# An antibody Fv against UDP-3-O-(3-hydroxymyristoyl)glucosamine N-acyltransferase

Target, from a candidate division WOR-3 bacterium: MGQGTKIDCLVHIGHNVKIGKNCIIIAQVGIGGSCKIGNSVILAGQVGVKDHIEIGDNSIVYAKSALFKSIPPNAKYSGIPARPHYEVLRVYSKIWHNAKQ

Starting VH and VL, each numbered sequentially: VH: EVQLQESGPSLVKPSQTLSLTCSVTGDVDLVQRLSWIRKFPGNKLEYMGYIFDDGATHYHPSLKSRISITRDTSKNQHYLQLSSVTTEDTATYYCANPRLGYWGEGTLVTVSA VL: DIVLTQSPATLSVTPGDSVSLSCRASQSIDKYLHWYQQKSHESPRLLIKYATYLHSGIPSRFSGSGSGTDFTLSINSVETEDFGMYFCQQSYDDTRTFGGGTKLEIK

A model of the two together, with the target as the first chain:
């Protein structure tokens, strides 16, 4: 675990996980085995990270999201399965618009 | 920094098992995944498979019945075995961590009677 | 299997030209596309990862673009050291397929 990284309550960290510096890992995050978490990553509450994936530096995964694939540096991801955050918001907006019809 | 080096026989007869070793030196903890990739005559690349530091493996479906990738953590060595080879397995074999940009020098293996 | 089709197969240029190399995937692979260079008698060299991220130490004349199915590697002002083979490779699924390659050669 790197310098300056803060880990909240009830976080599960699998075997062989490498976590960089200055990360913020919020409560009830679960990280699968053999993952690489870069530097300055934010994993919001109740995020799940599949085993054997890499999270690039300076990335944010928003609460209750599930990462099934590695993500590049400087990425913002959300959803289940997690995708680029603004794509998720765009799709979600369309879903609720159609539901009001 | 990480250095990767392939070693093994350069000639294998049809129907035998091709066996190669990849030696990992330098910052070995950076290599959480080790892949085997081969280049055929004609400059075509094939991603054969890979192994993670917890022993989990993934193999290309076309090779699944013939391939085995293993490791010895105490020696920082990884092994490729490809059984029942034919002349179509003649290629330059690389061990690599492609996404980190680390590649071995490659070793040419010729399958010939 | 996800098939990556690279075009053209061969591209003949003069140093100083700017060029674009194409890689097309048989299905959407989002941004899980990487570019490699391989010169004669050398191992492959990582250029671009995740479609657009320049690998450390690679000259800024190289750039990548695209997402989904259509991807481009661009070289601004080709230098003599840039001639060789270029391969795209996907990491969307575990087969991690390579494209067939584009040969960049001097005209």
């Amino acid at each position: 675990m790197g310098q300056g990284t803060k880990i909240d309550c009830l976080v599960h960290i699998g075997h062989n996980v490498k976590i960089g510096k200055n990360c913020i890992i919020i409560a009830q995050v679960g990280i699968g085995g053999s993952c690489k978490i870069g530097n300055s990553v934010i994993l919001a509450g109740q995020v799940g990270v599949k085993d054997h994936i890499e999270i690039g530096d300076n990335s944010i995964v928003y609460a209750k999201s599930a990462l099934f694939k590695s993500i590049p540096p400087n990425a913002k991801y959300s959803g289940i399965p997690a995708r680029p955050h603004y794509e998720v918001l765009r799709v979600y907006s369309k879903i609720w618009h159609n539901a009001k019809q | 920094e990480v250095q990767l080096q392939e070693s093994g026989p350069s000639l294998v007869k049809p129907s035998q098992t091709l066996s190669l070793t990849c030696s990992v030196t330098g910052d070995v903890d950076l290599v959480q995944r080790l892949s085997w990739i081969r280049k055929f005559p004609g400059n075509k690349l094939e991603y054969m498979g890979y192994i993670f530091d917890d022993g989990a493996t993934h193999y290309h479906p076309s090779l699944k019945s013939r391939i085995s990738i293993t490791r010895d953590t105490s020696k920082n060595q990884h092994y490729l075995q490809l059984s029942s080879v034919t002349t179509e397995d003649t290629a330059t074999y690389y061990c690599a961590n492609p996404r980190l940009g680390y590649w071995g020098e490659g070793t040419l293996v010729t399958v010939s009677a | 299997d996800i098939v990556l089709t690279q075009s053209p197969a061969t591209l003949s240029v003069t140093p100083g030209d700017s060029v674009s190399l194409s890689c097309r995937a048989s299905q959407s692979i989002d941004k899980y596309l990487h570019w490699y260079q391989q010169k004669s008698h050398e191992s492959p060299r990582l250029l671009i990862k995740y479609a657009t991220y320049l690998h450390s130490g690679i000259p800024s004349r190289f750039s990548g673009s695209g997402s989904g199915t259509d991807f481009t590697l661009s070289i601004n002002s080709v230098e003599t050291e840039d001639f060789g083979m270029y391969f795209c490779q996907q990491s969307y699924d575990d087969t991690r397929t390579f494209g067939g390659g584009t040969k960049l050669e001097i005209k």

All structures and effects on binding here are computed, reflecting a model's judgment of the interface rather than a measurement.

## VH and the target's Lys18 and Glu54

Trial 1 makes three VH swaps in the starting design: p.Asp29Glu, p.Leu30Gly and p.Arg99Ser. Predicted affinity is higher. Asp29 in CDR-H1 only grazes target Lys18, whereas Glu, one methylene longer, forms a salt bridge with it. Position 30 has no lasting contact either way, and Ser99 in CDR-H3 gives up arginine's salt bridge with target Glu54. The new ion pair may outweigh the old, though no swap is tested alone. All three carry forward in the template, the best design so far.

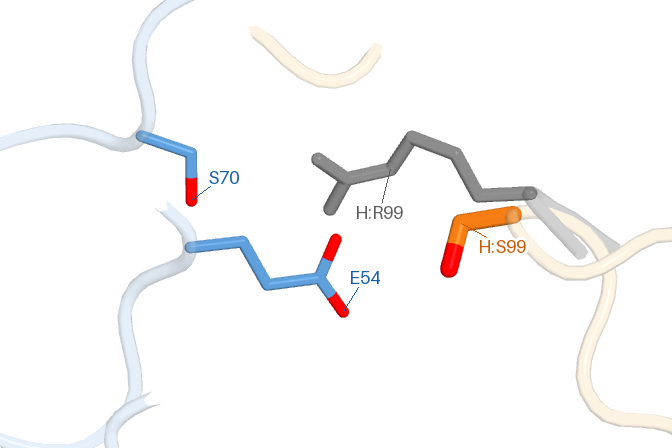
VH p.Arg99Ser near target Glu54 and Ser70, with the old side chain gray, the new one orange and target residues blue. Dashes in these pictures mark polar contacts in a single prediction; the text goes by what most predictions agree on, which may be fewer bonds.

Trial 2 combines VH p.Glu29Arg, p.Ser99Asp and p.Leu100Phe, and predicted affinity is much lower. The model cannot place this variant reliably, so we reason from the template. Arg29 would face target Lys18, and Asp99 target Glu54, both potentially repulsive pairings. Phe100 adds bulk where leucine just brushes target Lys36. The template stands.

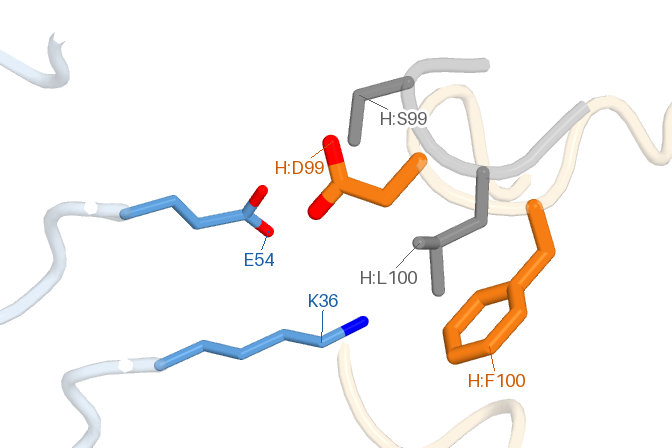
VH p.Ser99Asp and p.Leu100Phe with target Lys36 and Glu54.

## CDR-H2 and the VL tyrosines

In trial 3, VH p.Phe52Ser joins VL p.Tyr32Ser and p.Tyr53Phe. Predicted affinity is far lower, and the binding mode becomes uncertain. In the template, VH Phe52 rests against target His52. VL Tyr32 lies along target Lys69 and hydrogen-bonds to the Ser70 backbone, while VL Tyr53 covers target Pro72 and Pro73 and bonds to the latter's backbone. Stripping away two rings and a hydroxyl probably weakens both chains' hold.

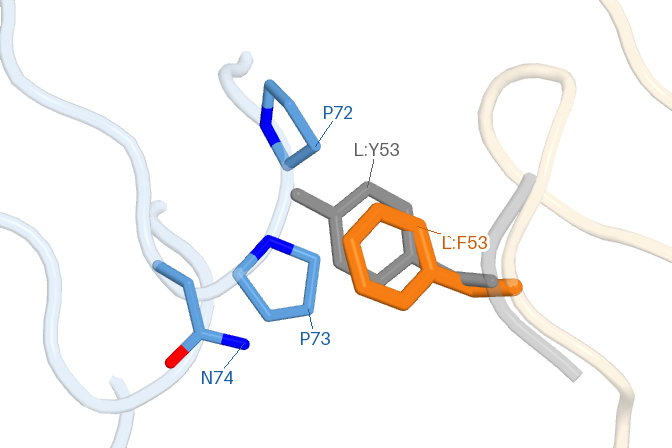
VL p.Tyr53Phe beside target Pro72, Pro73 and Asn74.

Trial 4 brings VH p.Asp53Pro, VH p.Ser99Ile and VL p.Tyr92Leu, with much lower predicted affinity. VH Pro53 still meets target Asn16 but lacks aspartate's hydrogen bond to target Ser34, and VH Ile99 has no consistent partner. VL Leu92 only skims target Lys69, losing both close packing and a backbone hydrogen bond. VH Gln32 also loses its bond to the target Cys35 backbone. New contact between VH Phe52 and target Ser34 apparently cannot offset these losses.

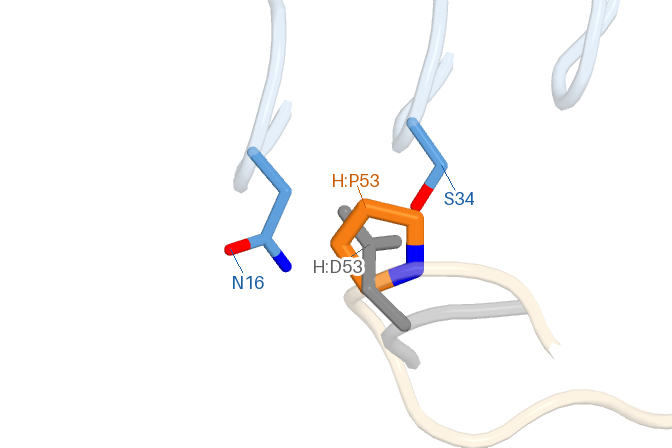
VH p.Asp53Pro with target Asn16 and Ser34.

Trial 5 tests VH p.Ala56Ser with VL p.Tyr32His and p.Tyr50Arg. Again predicted affinity is far lower, and no dependable complex emerges. Tyr50 normally lies against target Ile71 and Pro72, a nonpolar patch that seems ill suited to a charged side chain. VL His32 may be too short to reach the target Ser70 backbone. VH Ala56 has only glancing contact with target His52 to lose.

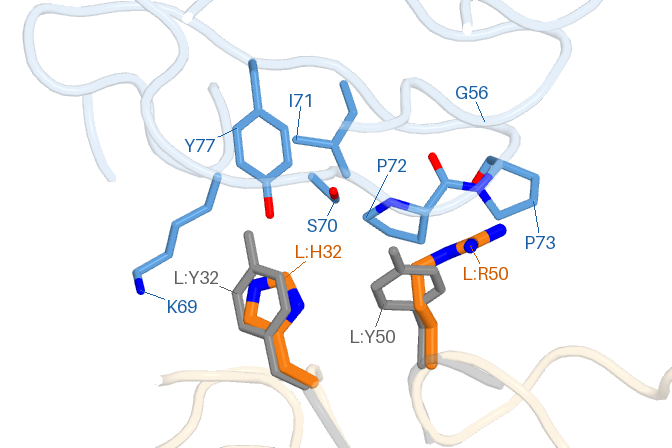
VL p.Tyr50Arg and p.Tyr32His, laid onto the template's pose, near target Lys69, Ser70, Ile71, Pro72 and Tyr77.

Trial 6 stays within VH: p.Phe52Leu, p.Asp54Ser and p.Ser99Val. Predicted affinity is much lower, with the placement unresolved. Phe52 and Asp54 both press against target His52 in the template, and Asp54 hydrogen-bonds to it. A flat ring and a carboxylate are natural partners for an imidazole, so removing both is a likelier cause than the change at the lightly engaged position 99.

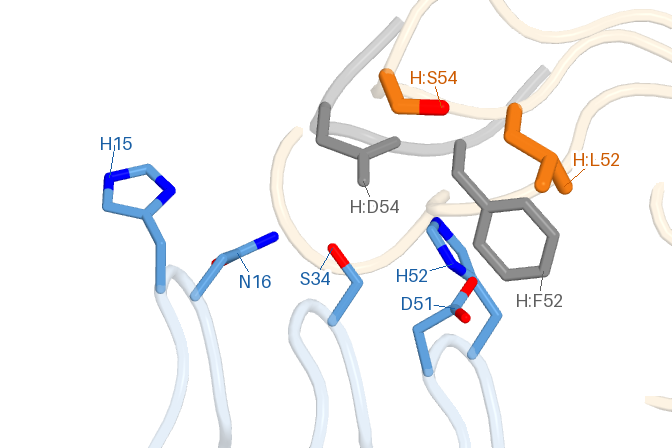
VH p.Asp54Ser and p.Phe52Leu around target Ser34, Asp51 and His52.

For trial 7, the swaps are VH p.Phe52Tyr, VL p.Tyr50Phe and VL p.Tyr53Val, and predicted affinity is far lower. VH Tyr52 keeps the contact with target His52, and VL Phe50 keeps those with target Ile71 and Pro72. The visible loss is at VL Val53, which scarcely reaches target Pro73 and makes no hydrogen bond. Aromatic rings fit well against prolines, making this swap the leading suspect.

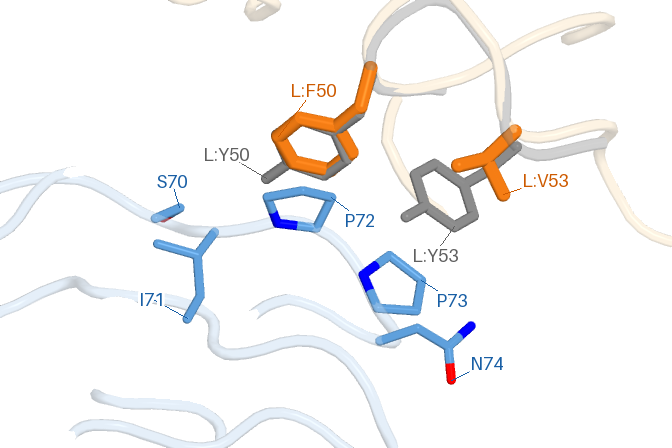
VL p.Tyr50Phe and p.Tyr53Val along the target stretch from Ser70 to Asn74.

## Around the target's Asn16, Ser34 and His52

Trial 8 introduces VH p.Asp54Asn, VH p.Leu100Ile and VL p.Lys49Ser. Predicted affinity is much lower. Although similar in size to aspartate, VH Asn54 loses the hydrogen bond to target His52 and only brushes it and target Asp51, which suggests that the charge matters. Its neighbors adjust: VH Asp53 trades packing against target Asn16 for hydrogen bonds to Asn16 and His52, and VH Gln32 meets target Ser34. VH Ile100 stays peripheral, and VL framework position 49 stays out of regular contact.

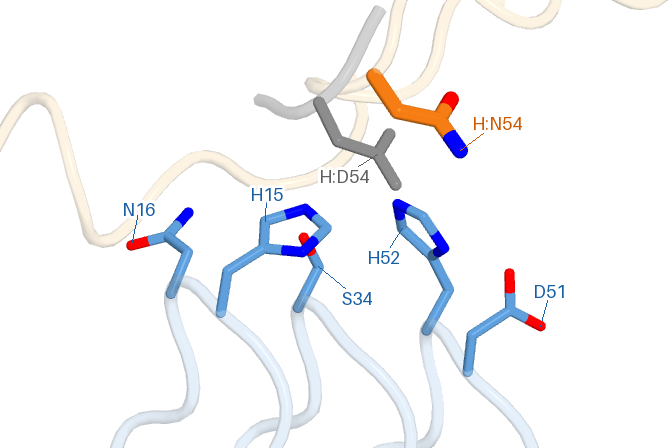
VH p.Asp54Asn among target Asn16, Ser34, Asp51 and His52.

With VH p.Gln32Leu, VH p.Asp54Ser and VL p.Tyr32Leu, trial 9 has far lower predicted affinity and no trustworthy pose. VH Gln32 ordinarily lies against target Lys18 and hydrogen-bonds to the backbone of target Asn16 and Cys35. Leucine's side chain cannot make such bonds, here or at VL 32. Since VH Asp54 also goes, several polar anchors probably fail together.

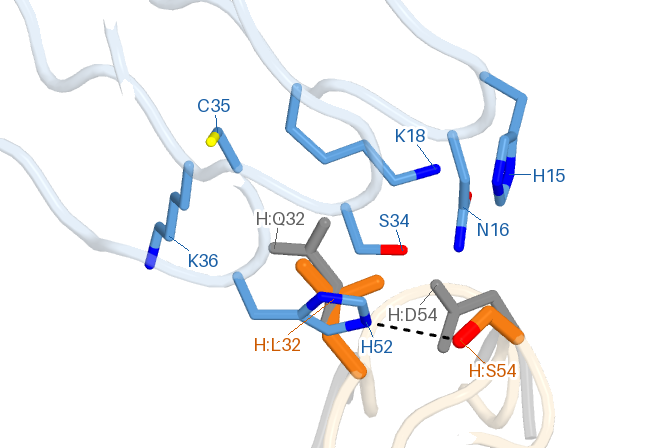
VH p.Gln32Leu and p.Asp54Ser with target Asn16, Lys18, Cys35 and His52.

Trial 10 applies VH p.Glu29Asp, p.Phe52Trp and p.Asp53Gly, and predicted affinity is lower. Asp29 forfeits the salt bridge with target Lys18, and Gly53, having no side chain, retains only faint contact with target Asn16 and Ser34. Trp52 still sits against target His52. New hydrogen bonds, from the VH Asp54 backbone to target Ser34 and from VH Ser99 to target Glu54, may soften the loss.

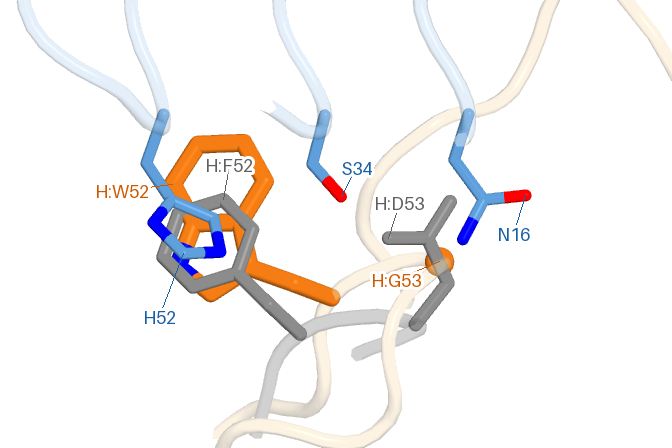
VH p.Phe52Trp and p.Asp53Gly with target Asn16, Ser34 and His52.

Trial 11 groups VH p.Phe52Leu, VH p.Ser99Asn and VL p.Tyr50Met. Predicted affinity is much lower, and the model settles on no clear arrangement. Leucine and methionine are hydrophobic, but neither offers a flat face to target His52 or to target Ile71 and Pro72. Shape may therefore matter as well as hydrophobicity, although VH Asn99 could also contribute.

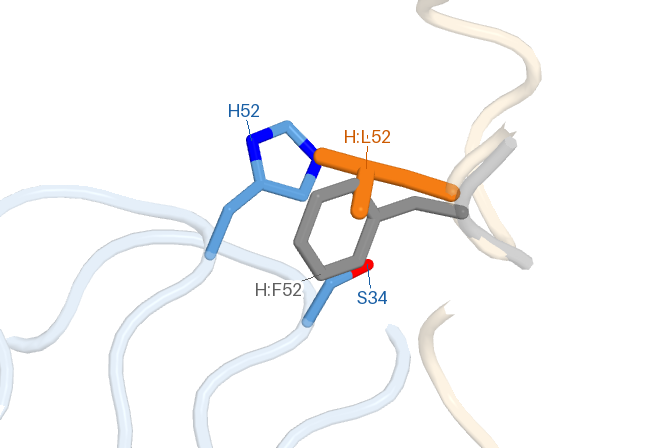
VH p.Phe52Leu, laid onto the template's pose, beside target Ser34 and His52.

In trial 12, VH p.Glu29Ala, VH p.Phe52Trp and VL p.Tyr92Asp leave predicted affinity about the same. VH Ala29 loses the salt bridge with target Lys18, while VL Asp92 gains one with target Lys69 and preserves the backbone hydrogen bond that leucine lost. These effects may cancel. VH Trp52 again contacts target His52, so a larger ring seems tolerable. The template remains the design from trial 1.

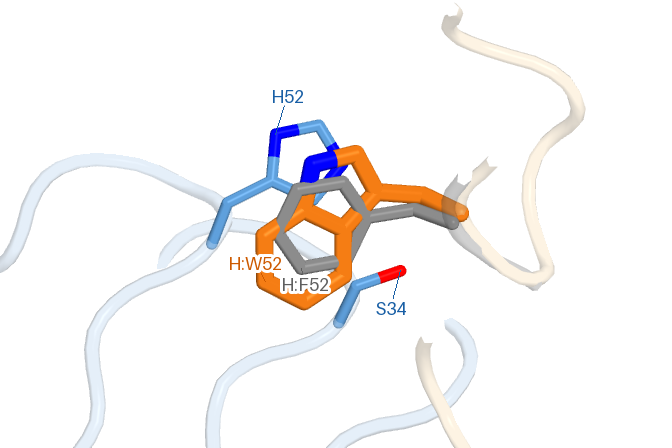
VH p.Phe52Trp beside target Ser34 and His52.

## CDR-H2 and CDR-L1

Trial 13 consists of VH p.Asp54Thr, VH p.Ala56Pro and VL p.Asp30Thr. Predicted affinity is far lower, and the pose is in doubt. Threonine removes the carboxylate that engages target His52, and proline may distort the same loop. VL Asp30 has only marginal contact with target Arg83, so the VH swaps are the more plausible cause.

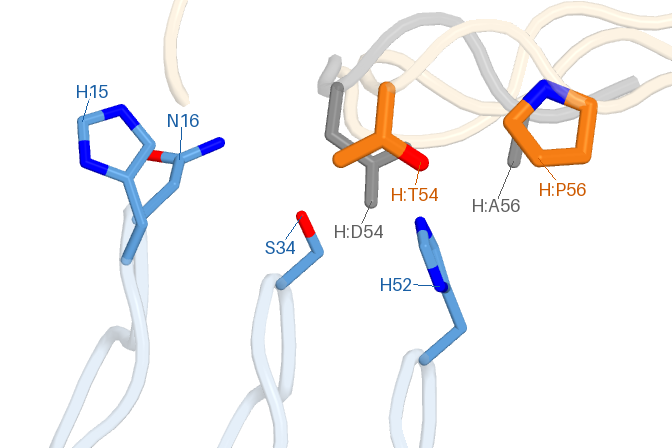
VH p.Asp54Thr and p.Ala56Pro near target Asn16, Ser34 and His52.

Trial 14 makes VH p.Asp54Phe, VL p.Tyr32Leu and VL p.Tyr50Leu, giving much lower predicted affinity and no reliable placement. Phenylalanine cannot reproduce the hydrogen bond to target His52 and may crowd it. The leucines also remove both rings that line target Lys69 through Pro72. The damage cannot be assigned to one swap.

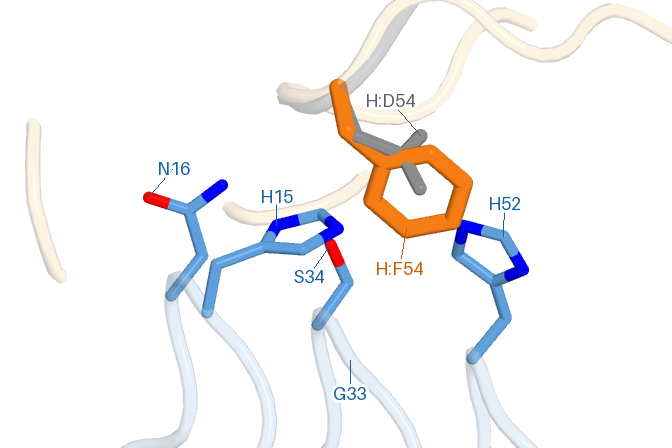
VH p.Asp54Phe, laid onto the template's pose, near target Asn16, Gly33, Ser34 and His52.

Trial 15 combines VH p.Ala56Tyr with VL p.Asp30Glu and p.Lys31Gln. Predicted affinity is higher. VH Tyr56 lays a ring against target His52, which alanine hardly reaches. The longer VL Glu30 turns a marginal contact with target Arg83 into a salt bridge, and VL Gln31 hydrogen-bonds to target Tyr77 where lysine had no regular partner. Any of these additions could contribute, and all three swaps enter the template.

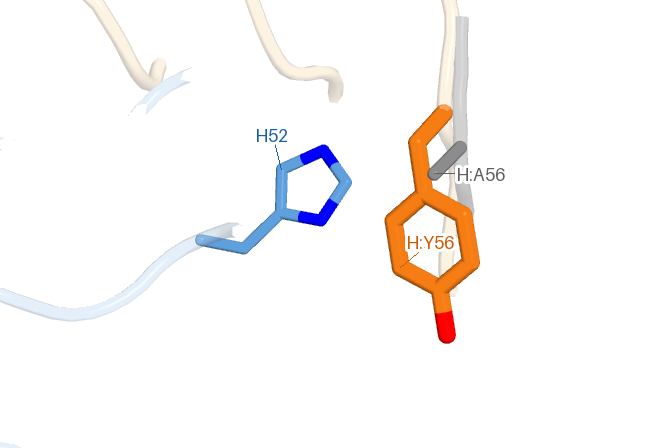
VH p.Ala56Tyr beside target His52.

## The whole interface

The best design carries the swaps of trials 1 and 15: VH: EVQLQESGPSLVKPSQTLSLTCSVTGDVEGVQRLSWIRKFPGNKLEYMGYIFDDGYTHYHPSLKSRISITRDTSKNQHYLQLSSVTTEDTATYYCANPSLGYWGEGTLVTVSA VL: DIVLTQSPATLSVTPGDSVSLSCRASQSIEQYLHWYQQKSHESPRLLIKYATYLHSGIPSRFSGSGSGTDFTLSINSVETEDFGMYFCQQSYDDTRTFGGGTKLEIK

Its predicted affinity is much higher than that of the starting design, and the modelled interface is moderately confident.

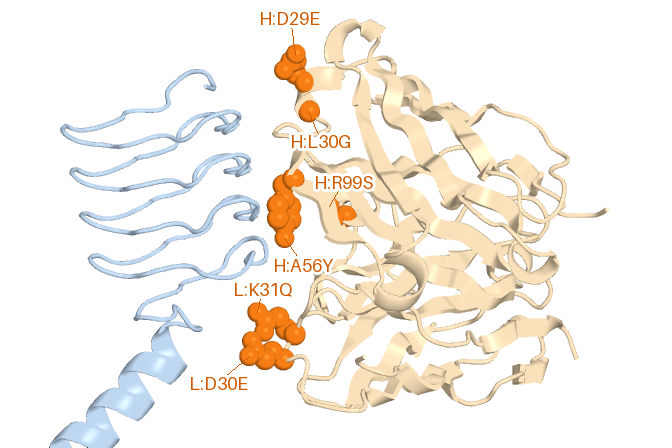
The final complex, with the target pale blue, the binder pale orange and side chains that differ from the start as orange spheres.

Because swaps always come in groups, the preferences at single positions are inferences. Around target His52, the predictions favor aspartate at VH 54 flanked by aromatic rings: Phe, or perhaps Trp, at VH 52 and Tyr at VH 56. Nearby, they favor the hydrogen-bonding side chains of VH Gln32 and Asp53 against target Asn16, Ser34 and Cys35.

Along target Lys69 to Pro73, they favor tyrosines at VL 32, 50 and 53, with Tyr or possibly Asp at VL 92. At the edges, they favor glutamates long enough to reach basic residues, VH Glu29 for target Lys18 and VL Glu30 for target Arg83, along with VL Gln31 for target Tyr77. Serine suffices at VH 99, so a salt bridge with target Glu54 appears dispensable.

The predictions argue against replacing VH Asp54, even with asparagine, and against trading the central aromatic rings for small or aliphatic side chains. Proline in CDR-H2 and like charges facing target Lys18 or Glu54 also appear only in designs with much lower predicted affinity.